# Editing a nanobody against bacterial plastocyanin

Target, bacterial plastocyanin: MKLTPLIAAAFLTAGAAMAAGTHDGGHGHDDGHMAGHGHADMMQVGRPGTPEEASRTIEITMRETSDGEMLFEPDDLSFEPGETVRLRIHNAGEVEHEFVMDTHDNNEEHRKLMQKFPEMEHDDPNAIRLAPGETGDIVWSFANTGAFQFACLIPGHMEAGMHGPIHVQSN

Starting nanobody (VHH): EVQLVESGGGLVQPGGSLRLSCVGSGRVLENAAVGWYRQAPGQEPEFLARILLGGLKFYADSVKGRFTISRDLAKSTVYLQMDYLKPEDTAVYYCNARNYVRGLDAWGQGTQVTVSS

A model of the two together, with the target as the first chain:
């Protein structure tokens, strides 16, 4: 008997930032005082922008298929270095999803941490978690050239297909 | 090397029950979404059920309410409990382990289920 009808329906197409311990909270020793300001802060994938800076809006949909795969539409993103955009993200699915953008390595580390601690709060400016039917925005400046990734890091979701590439490059 | 082995098939009367098992080499089923499919002679494969790493479950409408997927991580085993079996459930049943992060898409060899008087 042959399993040739594995029509793994062609999808080959082709899409914590763990805080390093070195963060700037002001110079030197903090004796229990909160240092006065954070950098708002250049991550490798960029930094938060303001709505006034955004030159365009990118609509992104999150959903599940009937056979248990999960995806973003579109499944890849491309930007020019220094471009600020509004990412408008809608959860059209039946379960909670998130959009997290970072380097592949940082997302991989965070994914593993979420598997161990699934209730961990994820409160970073490069991410948004949305209940079914919710829409939310991230305004982001892609200041740095590079290859990055967006993903849902809720346990099992990235593994079910919920990720895609971000390319930040000049033409 | 990833290997999946299905077992628990056999001959059963209409209205009966069977429990299929899918065992994976090493700890593969701890890091994969696991699905069940079936194929009857002359037909295309049919998706039946899937359990994701986070425990979320999906079922095809044709089996919802009669089939239950579950996972036992300690045994690296996924089960398909099939109740109220009908002659139309006669097929070869396959498990699939899938992880898009790891590039995993592995299939077992299948187990025959025959529902007949």
């Amino acid at each position: 008997m042959k399993l040739t009808p594995l029509i793994a329906a062609a999808f080959l197409t082709a899409g914590a930032a763990m805080a390093a311990g070195t963060h700037d909270g002001g110079h030197g020793h903090d004796d229990g005082h909160m240092a006065g300001h954070g950098h708002a802060d250049m991550m490798q994938v960029g930094r938060p922008g303001t709505p006034e800076e955004a030159s365009r809006t990118i609509e992104i949909t999150m959903r599940e298929t009937s056979d248990g795969e999960m995806l973003f539409e579109p499944d890849d993103l491309s930007f020019e270095p220094g471009e600020t955009v509004r990412l408008r993200i809608h959860n059209a699915g039946e379960v909670e999803h998130e959009f997290v953008m970072d380097t592949h390595d940082n997302n991989e580390e965070h994914r593993k941490l979420m598997q161990k601690f699934p209730e961990m709060e994820h409160d970073d400016p490069n991410a948004i978690r949305l209940a079914p039917g919710e829409t939310g925005d991230i305004v982001w400046s892609f200041a740095n050239t590079g290859a990055f990734q967006f993903a849902c890091l809720i346990p099992g979701h990235m593994e079910a297909g919920m990720h895609g590439p971000i390319h930040v490059q000049s033409n | 090397e990833v290997q999946l082995v299905e077992s628990g098939g056999g001959l059963v009367q209409p209205g009966g029950s069977l429990r299929l098992s899918c065992v994976g080499s090493g700890r593969v089923l701890e890091n994969a979404a696991v699905g069940w499919y079936r194929q009857a002679p002359g037909q295309e494969p049919e998706f039946l059920a899937r359990i994701l790493l986070g425990g979320l479950k999906f079922y095809a409408d044709s089996v919802k309410g009669r089939f239950t997927i579950s996972r036992d991580l300690a045994k690296s085993t996924v089960y398909l409990q099939m109740d109220y079996l009908k002659p139309e459930d006669t097929a070869v049943y396959y498990c699939n382990a899938r992880n898009y992060v790891r590039g995993l898409d592995a299939w077992g060899q299948g187990t025959q289920v025959t529902v007949s008087s």

The site on the target includes an acidic stretch from Glu64 to Met70, a second stretch from Pro155 to His163, and nearby Val95. The nanobody meets it mainly through its CDR2 and CDR3 loops. Numbering runs sequentially along each chain, without an antibody scheme.

Every structure here, and every gain, loss or tie in binding, is a computed estimate rather than a measurement. Each variant is built from and compared with the current lead, initially the starting nanobody.

## 1. F58K

Q: Binder Phe58, in CDR2, rests against target Glu64 and Gly68. Is F58K good or bad for predicted binding?

A: Very bad. The variant cannot be placed reliably on the target. Lysine might seem suited to an acidic surface, but its charge probably cannot replace the flat packing face of a ring.

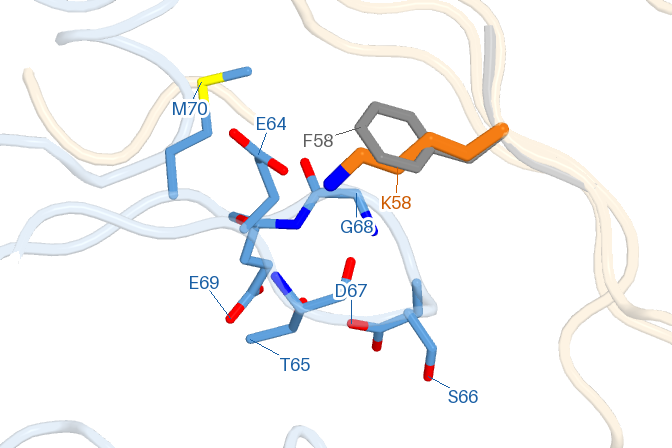
F58K near target Glu64 and Gly68, with the old side chain in gray, the new one in orange and target residues in blue. Each close-up shows one of several predicted models, with close polar atoms joined by dashes; a bond that most other predictions lack is treated as absent in the text.

## 2. G54N

Q: Binder Gly54, in CDR2, grazes target Pro155 and Gly156. How would you characterise the outcome of G54N?

A: Predicted binding is impaired, although the asparagine hydrogen-bonds to the backbone of target Pro155. Glycine may allow a loop shape that is worth more than the added bond.

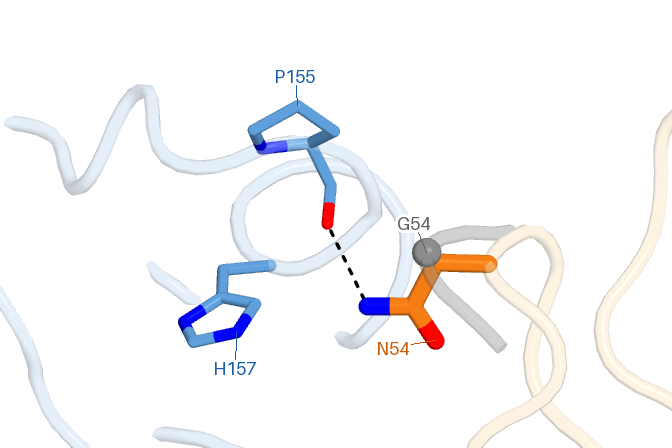
G54N beside target Pro155 and His157.

## 3. D105T

Q: Binder Asp105, in CDR3, makes only glancing contact with target Ala8. Is the D105T variant a stronger binder?

A: No, it is predicted to be far weaker, with no dependable binding geometry. So faint a contact does not explain the loss. Perhaps the aspartate helps hold CDR3 in shape.

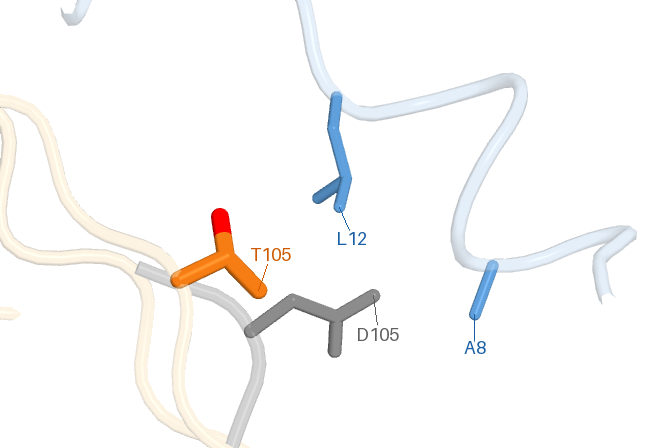
D105T with target Ala8 and Leu12.

## 4. L53G, R98F and N99S

Q: Binder Leu53, in CDR2, lies against target Gly156 and Glu159. In CDR3, Arg98 forms a salt bridge with target Glu69, and Asn99 touches target Glu159. Are L53G, R98F and N99S together expected to enhance or reduce affinity?

A: They are expected to reduce it sharply, and no convincing complex emerges. Removing both a packing side chain and a charge pair could be responsible, but no single edit can be blamed.

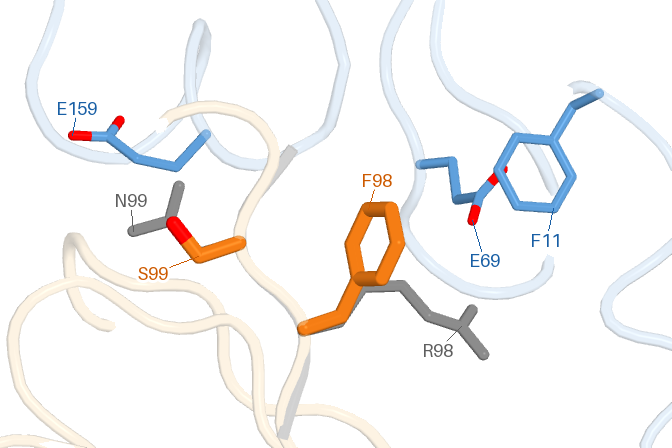
R98F and N99S with target Phe11, Glu69 and Glu159.

## 5. L56I

Q: Binder Leu56, in CDR2, sits against target Val95. Is L56I good or bad for binding?

A: Very bad, according to the prediction. Isoleucine only skims target Val95 and His157. It branches closer to the backbone than leucine, which probably spoils the fit at this hydrophobic spot.

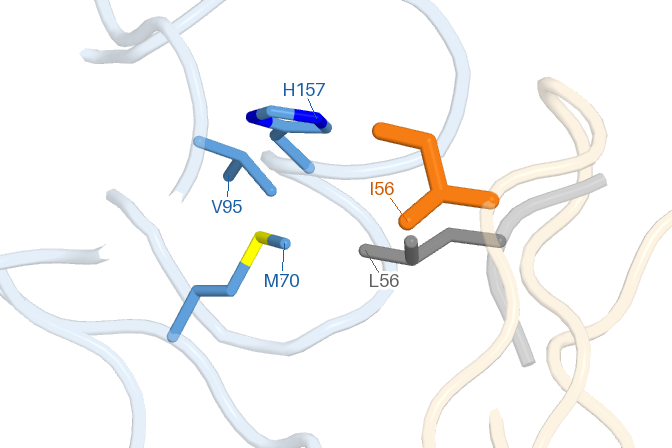
L56I near target Met70, Val95 and His157.

## 6. R50K

Q: Binder Arg50, in CDR2, hydrogen-bonds to the backbone of target Asp67 and leans on the adjacent Gly68. What does R50K do to binding?

A: Predicted binding is essentially unchanged, so the current lead stays. Lysine keeps both contacts, suggesting that either long, positive hydrogen-bond donor can serve.

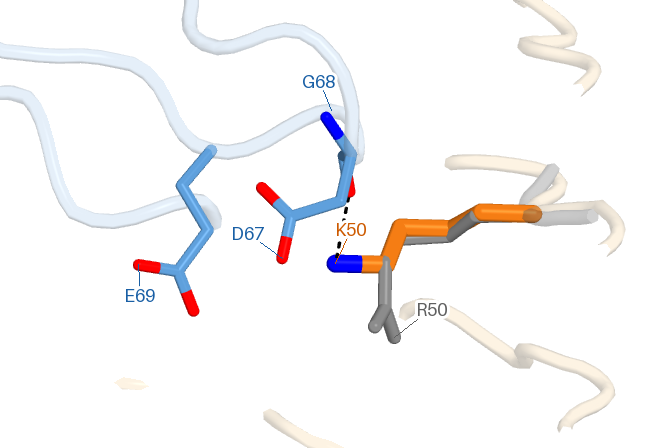
R50K with target Asp67, Gly68 and Glu69.

## 7. F58H

Q: Return to binder Phe58, lying against target Glu64 and Gly68. Does F58H make a stronger binder?

A: No, its computed binding is much weaker, and its placement is uncertain. Histidine keeps a ring, but one that may be too small and polar for this surface.

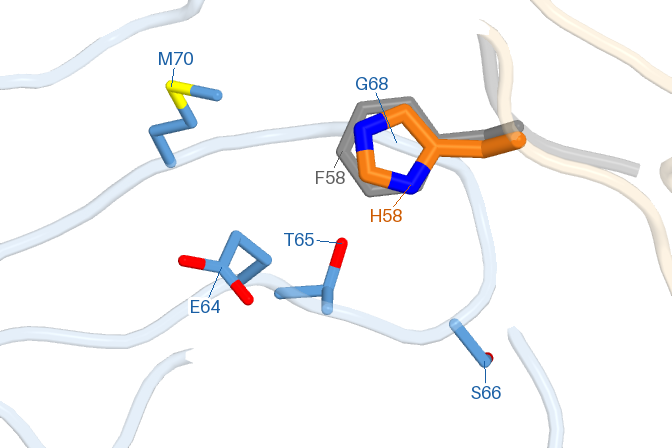
F58H near target Glu64, Gly68 and Met70.

## 8. L53I

Q: Binder Leu53 contacts target Gly156 and Glu159. Should we expect L53I to enhance or reduce affinity?

A: It is expected to enhance it, and this variant becomes the current lead. Isoleucine keeps the same partners, while binder Phe58 gains contact with target Met70. The different branching may seat CDR2 more snugly.

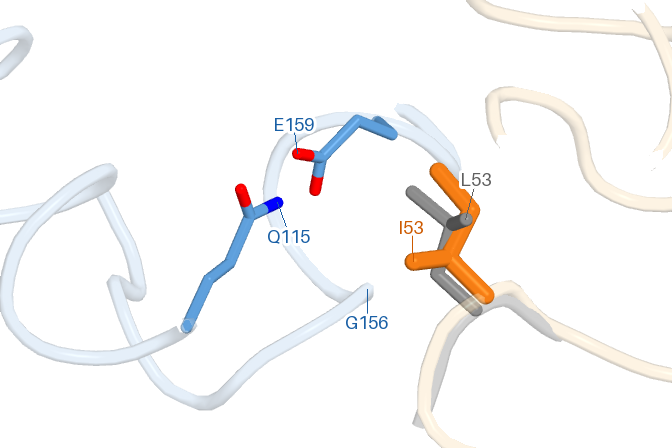
L53I with target Gln115, Gly156 and Glu159.

## 9. A32N

Q: Binder Ala32, in CDR1, has no lasting contact with the target. Good or bad for binding: A32N?

A: Good, by prediction, so A32N joins L53I in the current lead. The asparagine makes no consistent target contact either, but the nanobody shifts its position. The contacts do not explain the gain, which may be indirect.

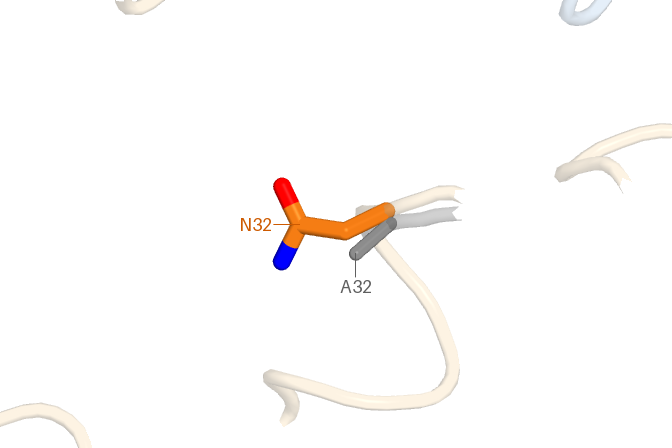
A32N, with the earlier binder overlaid on the new pose and no target residue near enough to draw.

## 10. L29I, R98K and R102T

Q: Binder Arg98 pairs with target Glu69, while Leu29 in CDR1 and Arg102 in CDR3 have no persistent target partner in the current lead. How would you characterise L29I, R98K and R102T together?

A: Predicted binding improves, and all three edits are carried forward. Lysine preserves the salt bridge, the other two positions still lack stable contacts, and the nanobody shifts again. Binder Arg102 lies near target Arg111 in the starting design, so reduced repulsion is conceivable, but no edit can be credited alone.

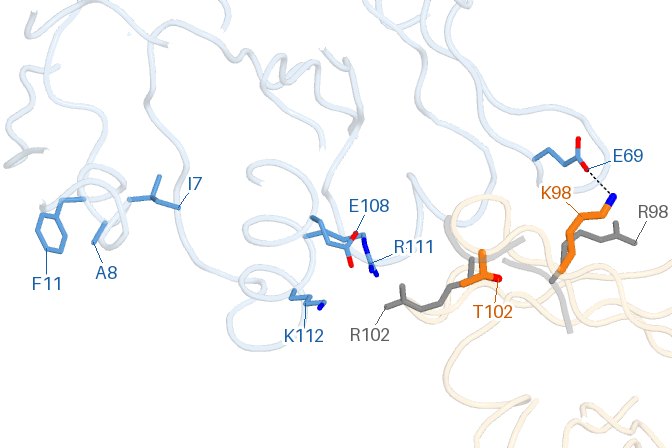
R98K and R102T with target residues including Glu69, Glu108 and Arg111.

## 11. R50E

Q: Binder Arg50 still engages the target's Asp67 backbone and Gly68. Is the R50E variant a stronger binder?

A: No, it is predicted to be far weaker, with no trustworthy bound arrangement. Glutamate cannot donate the hydrogen bond that arginine and lysine supply, and this acidic stretch probably repels it.

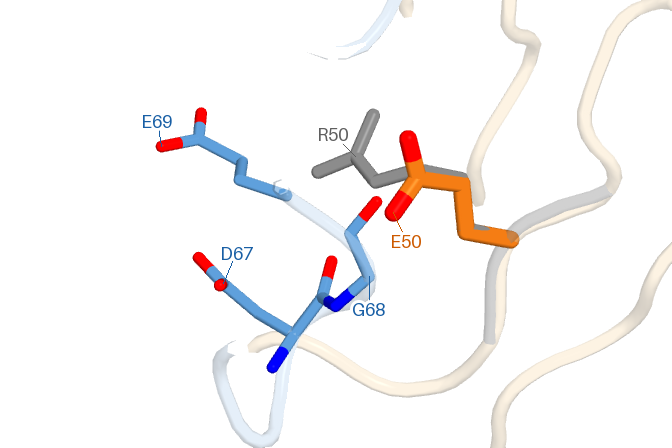
R50E near target Asp67, Gly68 and Glu69.

## 12. G54Y

Q: Binder Gly54 only brushes target Pro155 and Gly156. Is G54Y expected to be affinity-enhancing or affinity-reducing?

A: Expected to be reducing. Tyrosine settles against both residues, but binder Leu52 loses target Met70 and Ala160, and binder Phe58 also loses target Met70. As with asparagine, adding a side chain here may disturb CDR2.

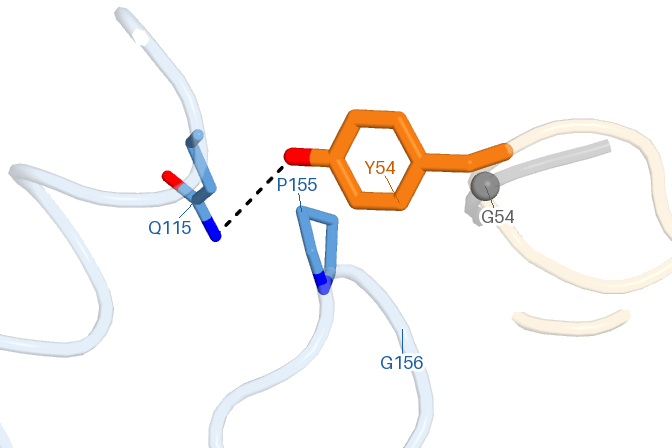
G54Y with target Gln115, Pro155 and Gly156.

## 13. Y100R

Q: Binder Tyr100, in CDR3, hydrogen-bonds to target Glu69 and lies against it and target Glu159, Ala160 and Gly161. Its backbone also bonds to that of target Glu159. Is Y100R good or bad for predicted binding?

A: Neither, and the current lead keeps tyrosine. Arginine forms a salt bridge with target Glu69, adds a backbone hydrogen bond with target His163, and retains the contacts along target residues 159 to 161. Those shared contacts may matter more than the new ones.

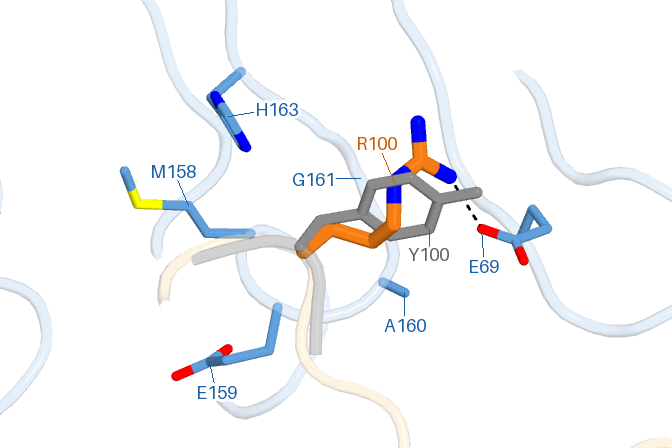
Y100R with target Glu69, Glu159 and His163.

## 14. L56M

Q: Binder Leu56 still meets target Val95. What is the binding outcome of L56M?

A: Modelled binding is impaired. Methionine reaches the same valine, so the contacts alone give no explanation. Taken with L56I, this suggests that leucine's particular shape matters.

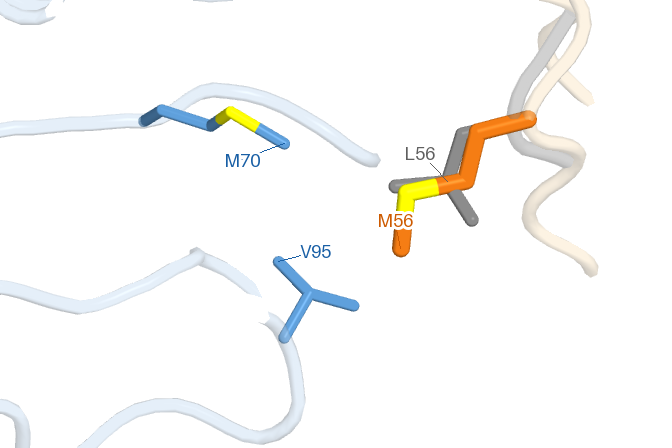
L56M beside target Met70 and Val95.

## 15. F58Y

Q: Binder Phe58 now touches target Glu64, Gly68 and Met70. Does the F58Y variant bind more strongly?

A: No, it is predicted to bind about as well, and is not adopted. Tyrosine rests on target Asp67 and Gly68. Given the lysine and histidine results, a six-membered aromatic ring seems to be the useful feature.

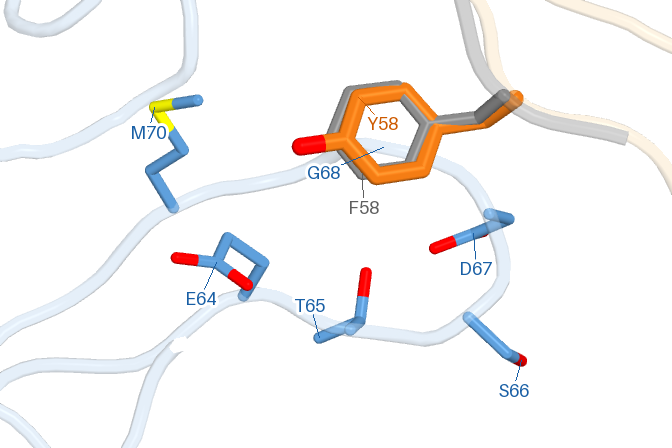
F58Y with target Glu64, Asp67, Gly68 and Met70.

## 16. R50G, Y100R and V101E

Q: Binder Arg50 engages target Asp67 and Gly68, binder Tyr100 spans target Glu69 and residues 159 to 161, and Val101 in CDR3 touches target Met158 and Glu159. Should R50G, Y100R and V101E together enhance or reduce affinity?

A: A large reduction is expected, and the bound position is unresolved. Since Y100R alone is tolerated, suspicion falls on the lost arginine at binder position 50, the new negative charge near target Glu159, or the combination.

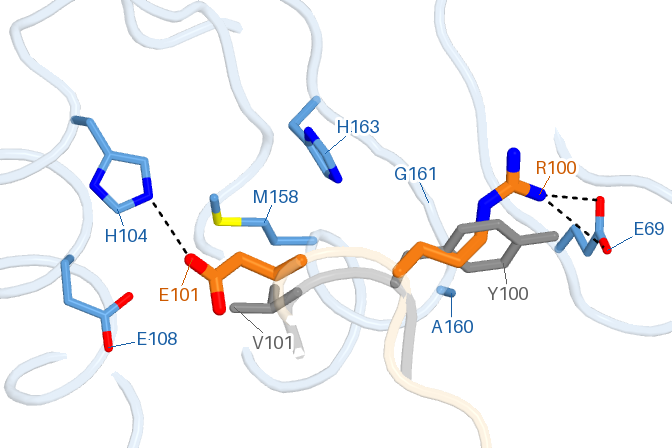
Y100R and V101E with target Glu69, Glu108, Met158 and His163.

## 17. Y100F

Q: Binder Tyr100 has its hydrogen bond to target Glu69 and its contacts along target residues 159 to 161. Is Y100F good or bad for predicted binding?

A: Neither good nor bad, so the current lead stands. Phenylalanine loses the bond to target Glu69 but keeps the packing and the backbone bond to target Glu159. The hydroxyl appears dispensable.

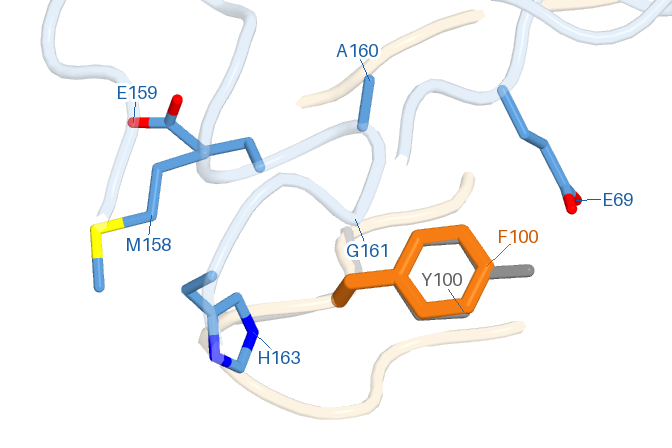
Y100F with target Glu69, Glu159, Ala160 and Gly161.

## What this target wants

The best design overall carries L29I, A32N, L53I, R98K and R102T, and its predicted binding is far better than that of the start.

Final nanobody: EVQLVESGGGLVQPGGSLRLSCVGSGRVIENNAVGWYRQAPGQEPEFLARILIGGLKFYADSVKGRFTISRDLAKSTVYLQMDYLKPEDTAVYYCNAKNYVTGLDAWGQGTQVTVSS

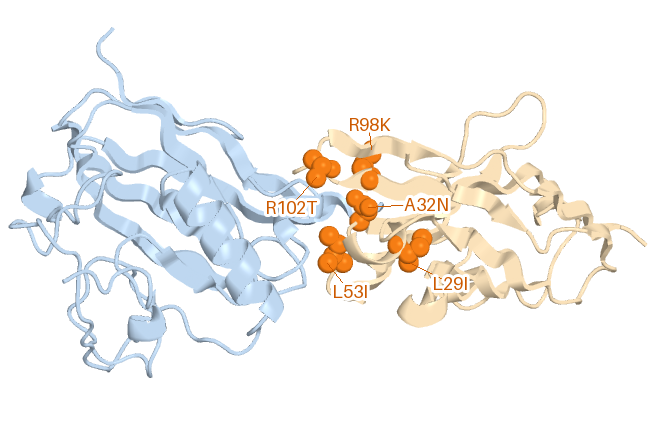
The final complex, with the target in pale blue, the binder in pale orange and side chains that differ from the start as orange spheres.

Along the target's acidic stretch, the predictions favor arginine or lysine at binder position 50, phenylalanine or tyrosine at 58, and a positive residue at 98 to pair with target Glu69. Binder Phe47 and Leu52 add packing, though neither is varied.

Elsewhere in CDR2 they favor specific shapes: isoleucine at 53, glycine at 54 and leucine at 56. In CDR3, position 100 accepts tyrosine, phenylalanine or arginine, all of which keep the backbone bond to target Glu159, a residue also touched by binder Asn99 and Val101. Away from the contacts, they favor asparagine at binder position 32 and keeping aspartate at 105.

The predictions argue against a negative charge at binder position 50, lysine or histidine at 58, added bulk at 54, and even conservative swaps at 56. An extra contact is not enough to justify an edit.